Designing a nanobody against a DUF2267 protein

The target is a DUF2267 domain-containing protein from Pseudonocardiaceae, possibly just one domain of it.

Target sequence: MQYDTFISTVRDSGELPDQSAADRAVRSTLRVLGSRLAGGMPGNLASQLPGDLGEALPATGGGERFDVDGFYDRVADDEGVPRADARRHARATLATIAVAVTDEEYAHLAAQLPGEYADLLQTDLVRHR

Starting nanobody, numbered sequentially like the target: EVQLVESGGGLVQAGGSLRLFCAASGFTLSDDVMAWLRQAPGKRREWVALIYDDGWPLYADSVKDRFTISRDNAKNTVSLQMNSLKPEDTAIYFCARFTDDYDDLWGQGTQVTVSS

Predicted structure:
């Protein structure tokens, strides 16, 4: 998936006003995700993202432990938006990642997160093609 | 040795049902995240369903409401109940264990063919 298509997909499904806002929303979600993940997962994920989006992810995960509500709070703080908006943006970002990366990589991502993260990881916001 | 073995595949008419099984040997799956993926001819492998160690399931949108993943830790198995089958569900179905250190384990796959 190309960078412009990735950002446009997130903009549309995340109900963001423009490409610049969608890019910021994506990078905020990626930063928080990188802090939650452990080991080499962020680097592997980054290698499959288009453009320079992978720069928002560290080479190794932060290994911080927080639940999905803590995830959305951290995205809201990073992006500077209300929590409900952060949830919508984060869900749109993960749904777009699910299409952009290999299904094996997405399954790895899902497997590393606790089951409550299903709220974040459901892919029904972006239709598979 | 450590392995996953799928079974229960076969030929079924559209609208029919089939139940797949995945048996783990050489390890205990009770602490693992287990998944089903599938690969149709000429297509990329796609994930179908995932089940967490606590039994919480996650489904691909294309199979949501039709497929049910479950685990039986006492039997060291994971299963996939497939209802309302469609020709586009025709694929080789793989059972997998995913880990955060990328020490993944894959079964050999079981063929599911849905005839119109």
């Amino acid at each position: 998936m190309q960078y412009d298509t990735f950002i446009s997909t997130v903009r549309d499904s995340g109900e963001l006003p423009d490409q610049s806002a969608a890019d910021r929303a994506v990078r905020s979600t990626l930063r928080v995700l990188g802090s939650r993940l452990a080991g080499g997962m962020p680097g592997n994920l980054a290698s499959q993202l288009p453009g320079d989006l992978g720069e928002a992810l560290p080479a190794t995960g932060g290994g911080e432990r927080f639940d999905v509500d803590g995830f959305y709070d951290r995205v809201a703080d990073d992006e500077g938006v209300p929590r409900a908006d952060a949830r919508r943006h984060a869900r749109a970002t993960l749904a777009t990642i699910a299409v952009a990366v290999t299904d094996e990589e997405y399954a790895h991502l899902a497997a590393q997160l606790p089951g409550e993260y299903a709220d974040l990881l459901q892919t029904d916001l972006v239709r598979h093609r | 040795e450590v392995q996953l073995v799928e079974s229960g595949g076969g030929l079924v008419q559209a609208g029919g049902s089939l139940r797949l099984f995945c048996a783990a040997s050489g390890f205990t799956l009770s602490d693992d995240v287990m998944a089903w993926l599938r690969q149709a001819p000429g297509k990329r492998r796609e994930w179908v369903a995932l089940i967490y160690d606590d039994g919480w399931p996650l489904y691909a949108d294309s199979v949501k409401d039709r497929f049910t993943i479950s685990r039986d830790n006492a039997k060291n198995t994971v299963s996939l109940q497939m209802n309302s089958l469609k020709p586009e569900d025709t694929a080789i179905y793989f059972c997998a264990r995913f880990t955060d250190d990328y020490d993944d384990l894959w079964g050999q796959g079981t063929q599911v063919t849905v005839s119109s």

All structures and binding outcomes here are computer predictions, not measurements.

The first design makes two substitutions, V33F in CDR1 and Y52W in CDR2. Val33 rests on the target's Ala111, while Tyr52 hydrogen-bonds to the backbone of Ala110 and lies against Ala110, Pro114 and Gly115. With both, the binder is predicted to hold the target far more firmly, and it becomes the parent. Phe33 covers both alanines. Trp52 keeps the old contacts, adds a backbone hydrogen bond to Leu113 and reaches Ala118 and Leu121. Small target side chains probably leave room for larger rings, though the credit is shared.

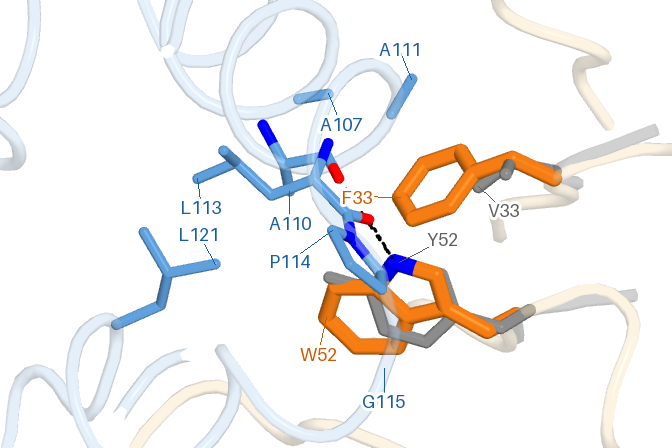
V33F and Y52W near Ala110, Ala111, Pro114 and Leu121, with old side chains gray, new ones orange and target residues blue. The close-ups each come from a single predicted structure, whose polar contacts are dashed; the discussion ignores those that don't recur across predictions.

Next come F33G and F98R. Phe33 covers the two alanines, and Phe98 in CDR3 touches the target's Glu104, Ala107 and His108. With these in place, predicted binding falls steeply, and no reliable pose emerges. Stripping one ring and swapping the other for a charge likely costs nonpolar packing.

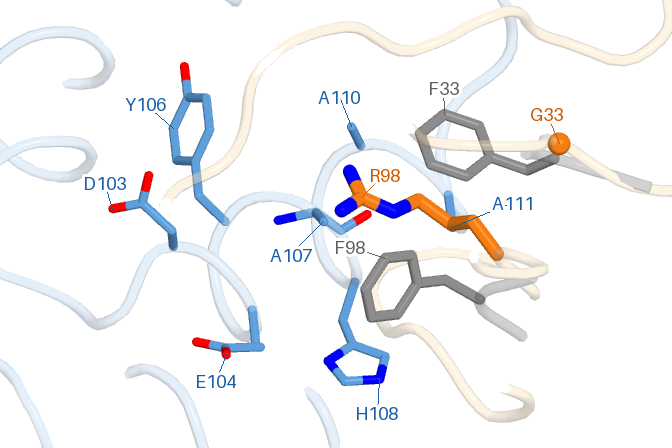
F33G and F98R laid onto the parent's pose near Ala107, His108 and Ala111.

L58Y and T99S alter CDR2's Leu58, which sits against the target's Leu121 and Gln122, and CDR3's Thr99, which grazes His108. The pair yields a much looser predicted binder, with no dependable placement. Tyrosine may fit poorly in leucine's spot, but serine could contribute too.

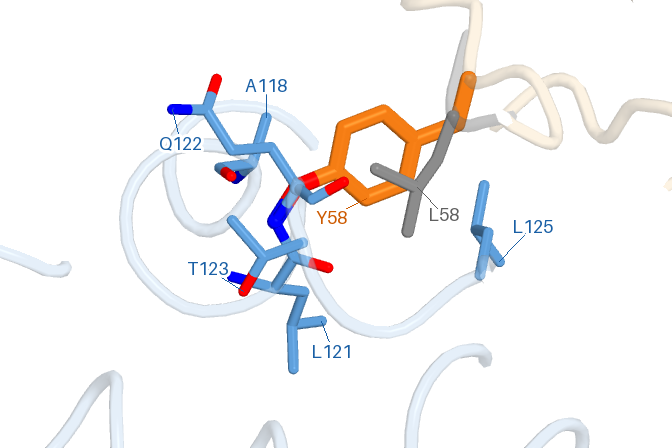
L58Y near the target's Ala118, Leu121 and Gln122.

Another design combines F33I, F98V and Y102F. Phe33 and Phe98 lie along the target's stretch from Glu104 to Ala111. Tyr102, in CDR3, touches Met41, Asn44 and His108 and hydrogen-bonds to Asn44 and Glu105. With these installed, the binder is expected to prove far inferior, and its pose is uncertain. Two smaller side chains and a missing hydroxyl are all plausible causes.

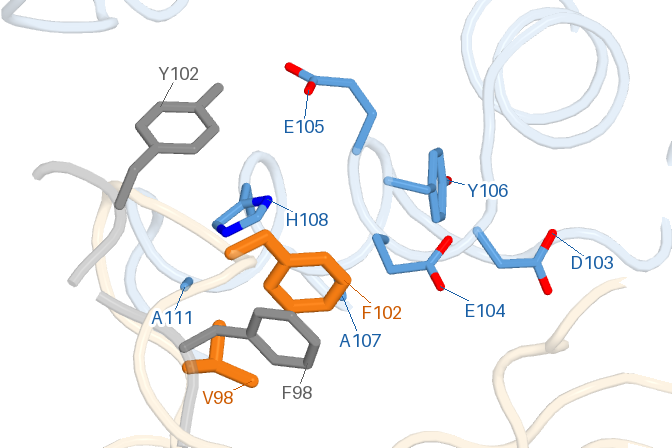
F98V and Y102F laid onto the parent's pose near Glu105, Ala107 and His108.

F33Y and W52F change the rings over the target's Ala110, where Trp52 makes its two backbone hydrogen bonds. The modelled binder holds the target much less firmly. Tyr33 keeps both alanines and gains a hydrogen bond to the Leu113 backbone, but Phe52 loses both of tryptophan's bonds and its reach to Ala118 and Leu121. That loss is the likelier cause, since phenylalanine is smaller and has no side-chain donor.

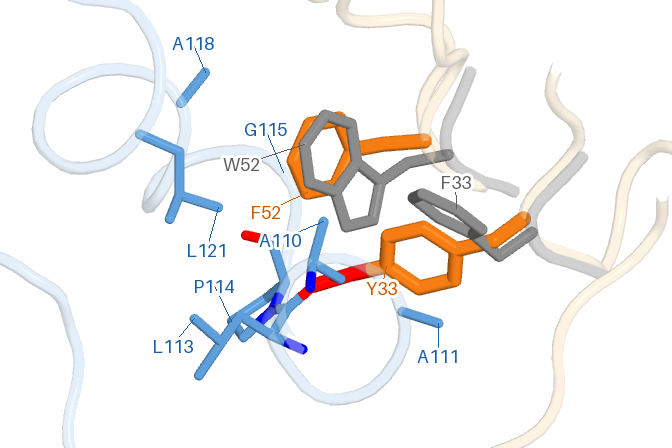
F33Y and W52F near the target's Ala110, Leu113, Pro114 and Gly115.

F33I, L58A and Y102A involve three patches of the target: Ala110 and Ala111, Leu121 and Gln122, and the area around Asn44 and Glu105. With them in place, computed binding drops sharply and no convincing complex forms. Trimming all three side chains probably removes too much contact.

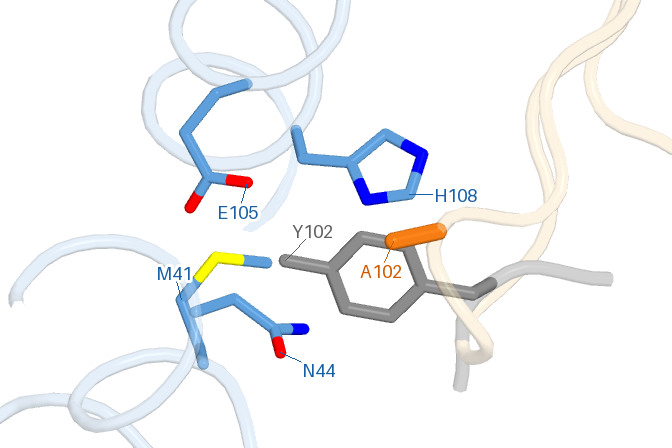
Y102A near the target's Met41, Asn44, Glu105 and His108.

W56T replaces a CDR2 tryptophan lying on the target's Gly115 and Ala118. It yields a tighter predicted binder, the new parent. Thr56 touches only Gly115, so the contacts do not explain the gain. Perhaps a second bulky ring is unhelpful now that Trp52 reaches Ala118.

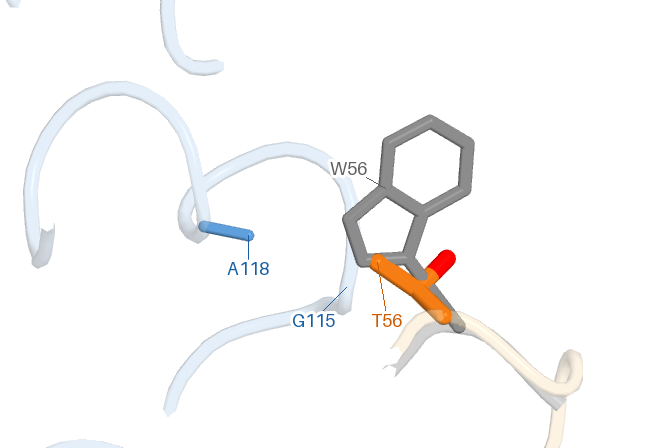
W56T beside the target's Gly115 and Ala118.

S30R and P57T change CDR1's Ser30, which has no lasting target contact, and CDR2's Pro57, which brushes the target's Ala118. The binder is expected to prove about equivalent, and the parent stays. Arg30 finds no steady partner and Thr57 only skims Ala118, suggesting both are peripheral.

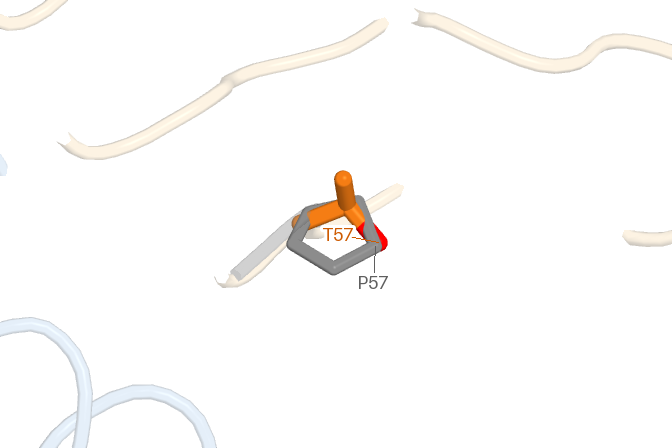
P57T, with no target residue near enough to draw.

L58F, Y102A and D104N come together. Leu58 meets the target's Leu121 and Gln122, Tyr102 bonds to Asn44 and Glu105, and CDR3's Asp104 hydrogen-bonds to His108. The binder is predicted to grip far less firmly, with no trustworthy pose. A ring at 58 or weakened polar contacts from CDR3 could each be responsible.

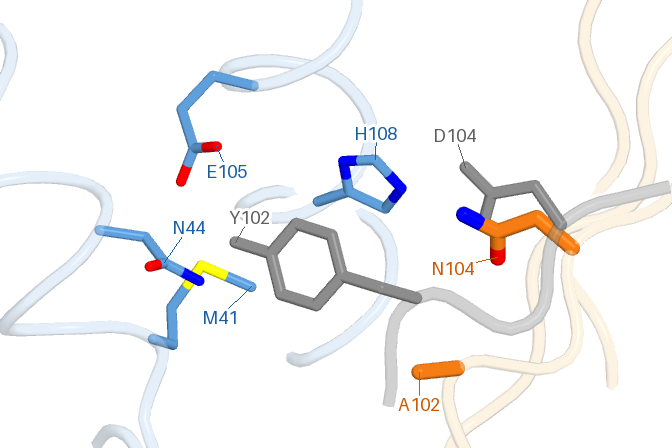
Y102A and D104N laid onto the parent's pose near Asn44, Glu105 and His108.

The next design carries Y59R, D100Q and Y102R. CDR2's Tyr59 grazes the target's Thr123, CDR3's Asp100 rests on Gln112, and Tyr102 bonds to Asn44 and Glu105. With these in place, predicted binding stays about level, and the parent is kept. Arg59 makes no steady contact and Gln100 still meets Gln112. Arg102 gives up Met41 but forms a salt bridge with Glu105 and a hydrogen bond to His108, apparently a fair exchange for tyrosine's bonds.

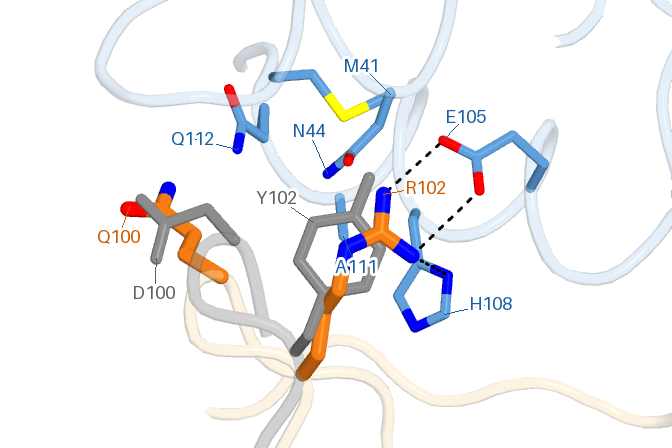
D100Q and Y102R near the target's Asn44, Glu105, His108 and Gln112.

F98I, on its own, replaces the ring touching the target's Glu104, Ala107 and His108. It yields a binder predicted to roughly match the parent, which stays. Ile98 trades Glu104 for Ala111 and keeps the other two, so an aromatic ring seems unnecessary here.

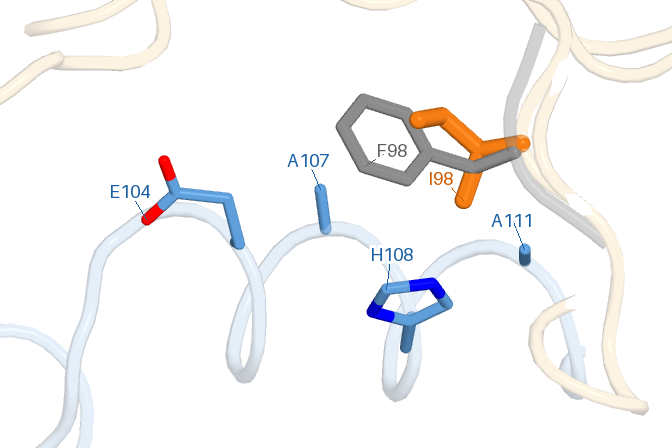
F98I near the target's Glu104, Ala107, His108 and Ala111.

P57T and F98I now join D100G. Pro57 brushes the target's Ala118, Phe98 lies against Glu104, Ala107 and His108, and Asp100 rests on Gln112. With all three installed, the binder is expected to prove superior, and it becomes the parent. Thr57 stays marginal, Ile98 holds Ala107 and His108, and Gly100 hydrogen-bonds to Gln112 through its own backbone. The first two made little difference earlier, so glycine is the likely contributor, perhaps by letting the loop settle closer, though it is not tested alone.

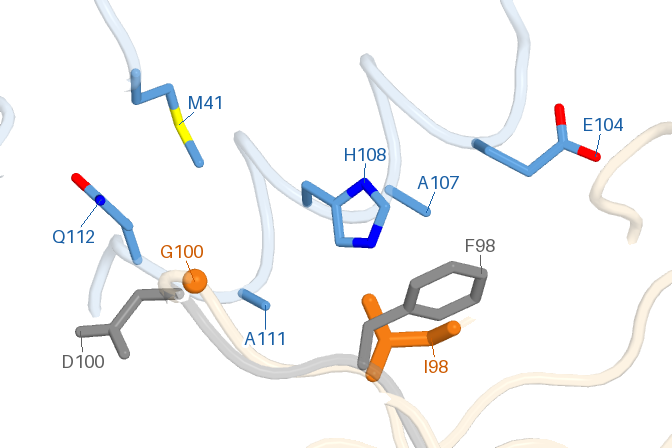
F98I and D100G near the target's Ala107, His108 and Gln112.

W52L replaces the tryptophan that spans the target from Ala110 to Leu121. The binder is predicted to hold on much less firmly. Leu52 touches only Gly115, both hydrogen bonds vanish, and the pose shifts, pulling the binder's Trp47 off Thr123 and Thr56 off Gly115. This single change suggests that Trp52 anchors its neighbours as well.

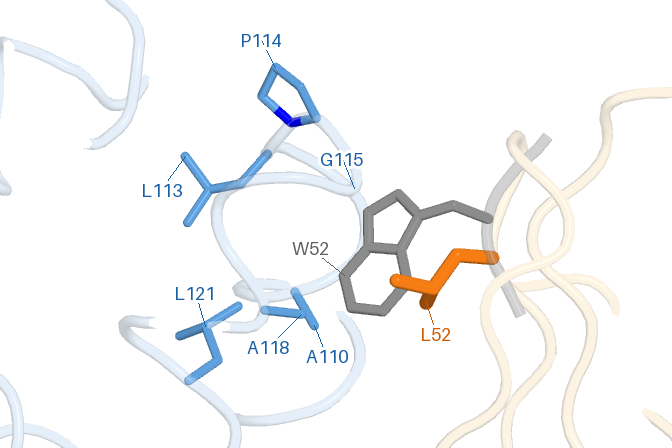
W52L near the target's Ala110, Leu113, Gly115 and Leu121.

F33L changes the ring over the target's Ala110 and Ala111. With it in place, computed binding holds roughly steady, and the parent is retained. Leu33 covers both alanines, so nonpolar reach seems to matter more than aromaticity.

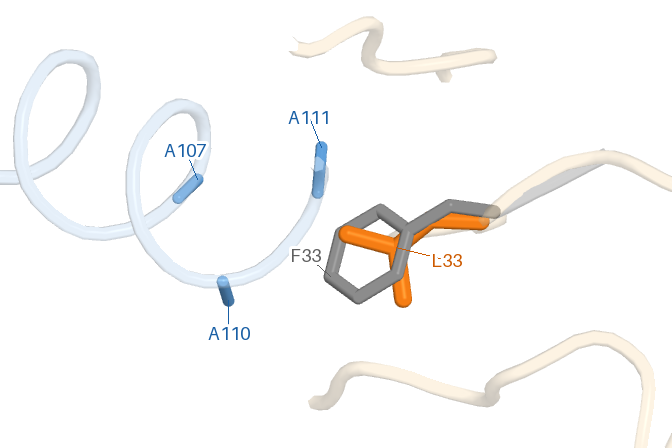
F33L near the target's Ala107, Ala110 and Ala111.

Y59R, I98N and T99P follow. Tyr59 skims the target's Thr123, Ile98 presses on Ala107 and His108, and Thr99 grazes His108 and Ala111. Together they yield a far looser predicted binder. Arg59 again lacks a steady partner, and Asn98 merely brushes Ala111. Pro99 gains Ala107 and a backbone-to-backbone hydrogen bond with His108. Lost nonpolar packing at 98 is a likely cause, although proline may also strain the loop.

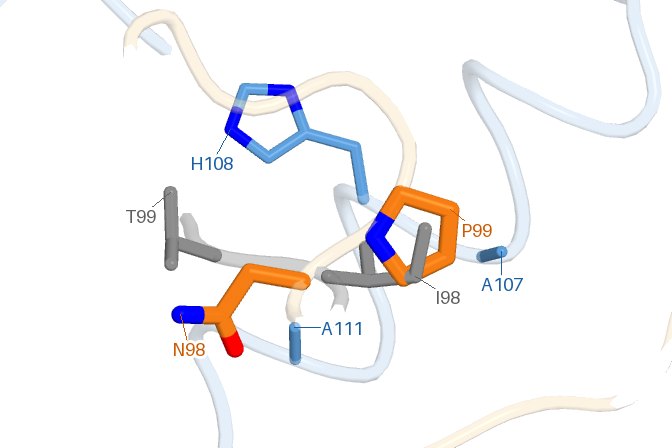
I98N and T99P near the target's Ala107, His108 and Ala111.

I98L reshapes the side chain on the target's Ala107 and His108. The binder is expected to prove about equivalent, leaving the parent unchanged. Leu98 keeps only Ala107, hinting that covering this alanine is the position's main job.

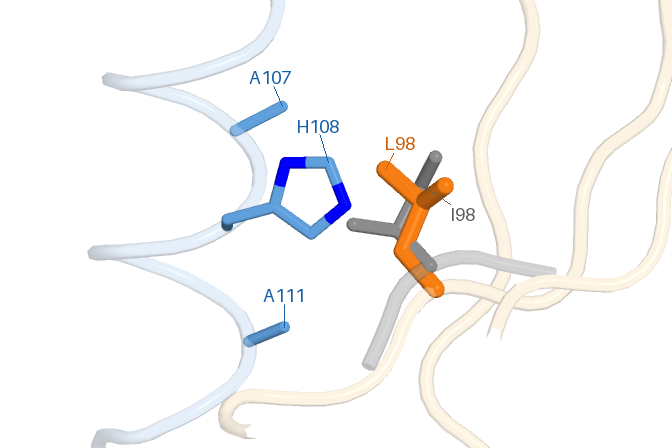
I98L near the target's Ala107, His108 and Ala111.

L58F alone replaces the leucine against the target's Leu121 and Gln122. The modelled binder holds the target far less firmly and finds no settled pose. A rigid ring probably cannot fit where leucine does, which may also account for the earlier results with tyrosine and phenylalanine here.

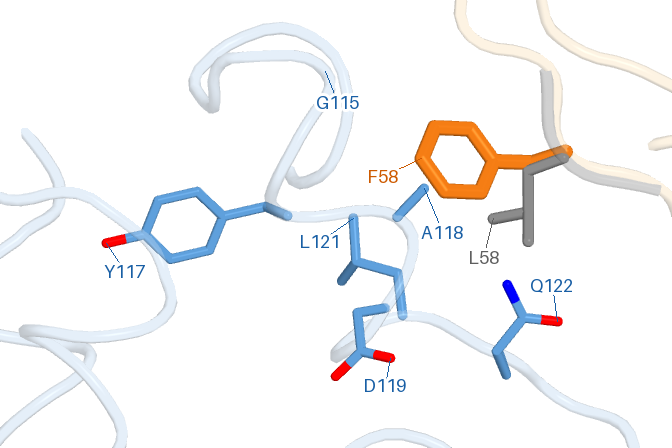
L58F laid onto the parent's pose near Ala118, Leu121 and Gln122.

F33V, T56K and G100H alter the residues touching the target's Ala110 and Ala111, Gly115, and Gln112, respectively. With them in place, predicted binding falls a long way. Val33 loses Ala110, Lys56 adds Glu116, and His100 touches Gln112 without the backbone hydrogen bond. The binder's Trp52 also slips off Ala118, and Trp47 off Thr123. The losses at 33 and 100 may both matter.

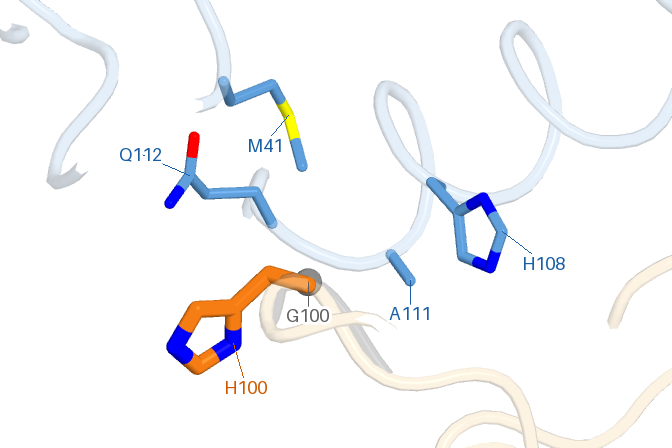
G100H near the target's His108, Ala111 and Gln112.

The best design overall carries V33F, Y52W, W56T, P57T, F98I and D100G. It is predicted to bind far better than the starting nanobody, with a confidently modelled interface.

Its sequence: EVQLVESGGGLVQAGGSLRLFCAASGFTLSDDFMAWLRQAPGKRREWVALIWDDGTTLYADSVKDRFTISRDNAKNTVSLQMNSLKPEDTAIYFCARITGDYDDLWGQGTQVTVSS

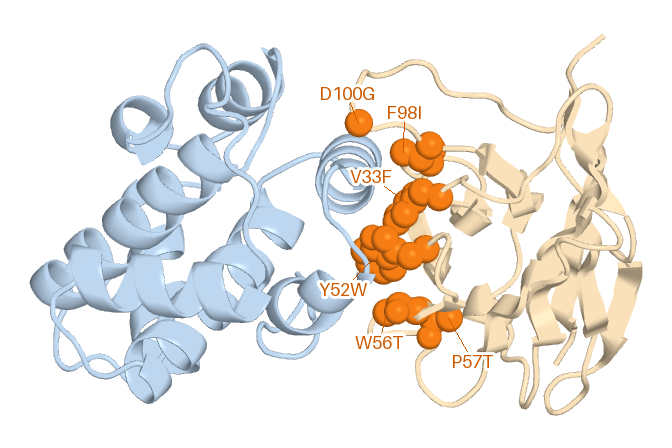
The final complex, with the target pale blue, the binder pale orange and the changed side chains as orange spheres.

For this target, the predictions favor nonpolar cover over its alanine-rich helical surface, with hydrogen bonds to its exposed backbone. The clearest preferences are tryptophan at binder position 52, bonding to Ala110 and Leu113, and leucine at 58, against Leu121 and Gln122. Phenylalanine or leucine at 33 covers Ala110 and Ala111, and phenylalanine, isoleucine or leucine at 98 covers Ala107. Threonine is preferred to tryptophan at 56, and glycine probably helps at 100, beside Gln112. Position 102 appears to want a long hydrogen-bond donor, tyrosine or arginine, facing Glu105.

The binder's Asp104 also bonds to the target's His108. In the framework, Trp47 lies on Asp103, Tyr106 and Thr123, while Arg45 and Lys64 form salt bridges with Glu104 and Asp124, though these three binder positions are never varied. The predictions argue against shrinking Trp52 or putting a ring at 58. Less certainly, since those substitutions come in combinations, they discourage small residues at 33, polar ones at 98, and side chains at 102 that cannot hydrogen-bond.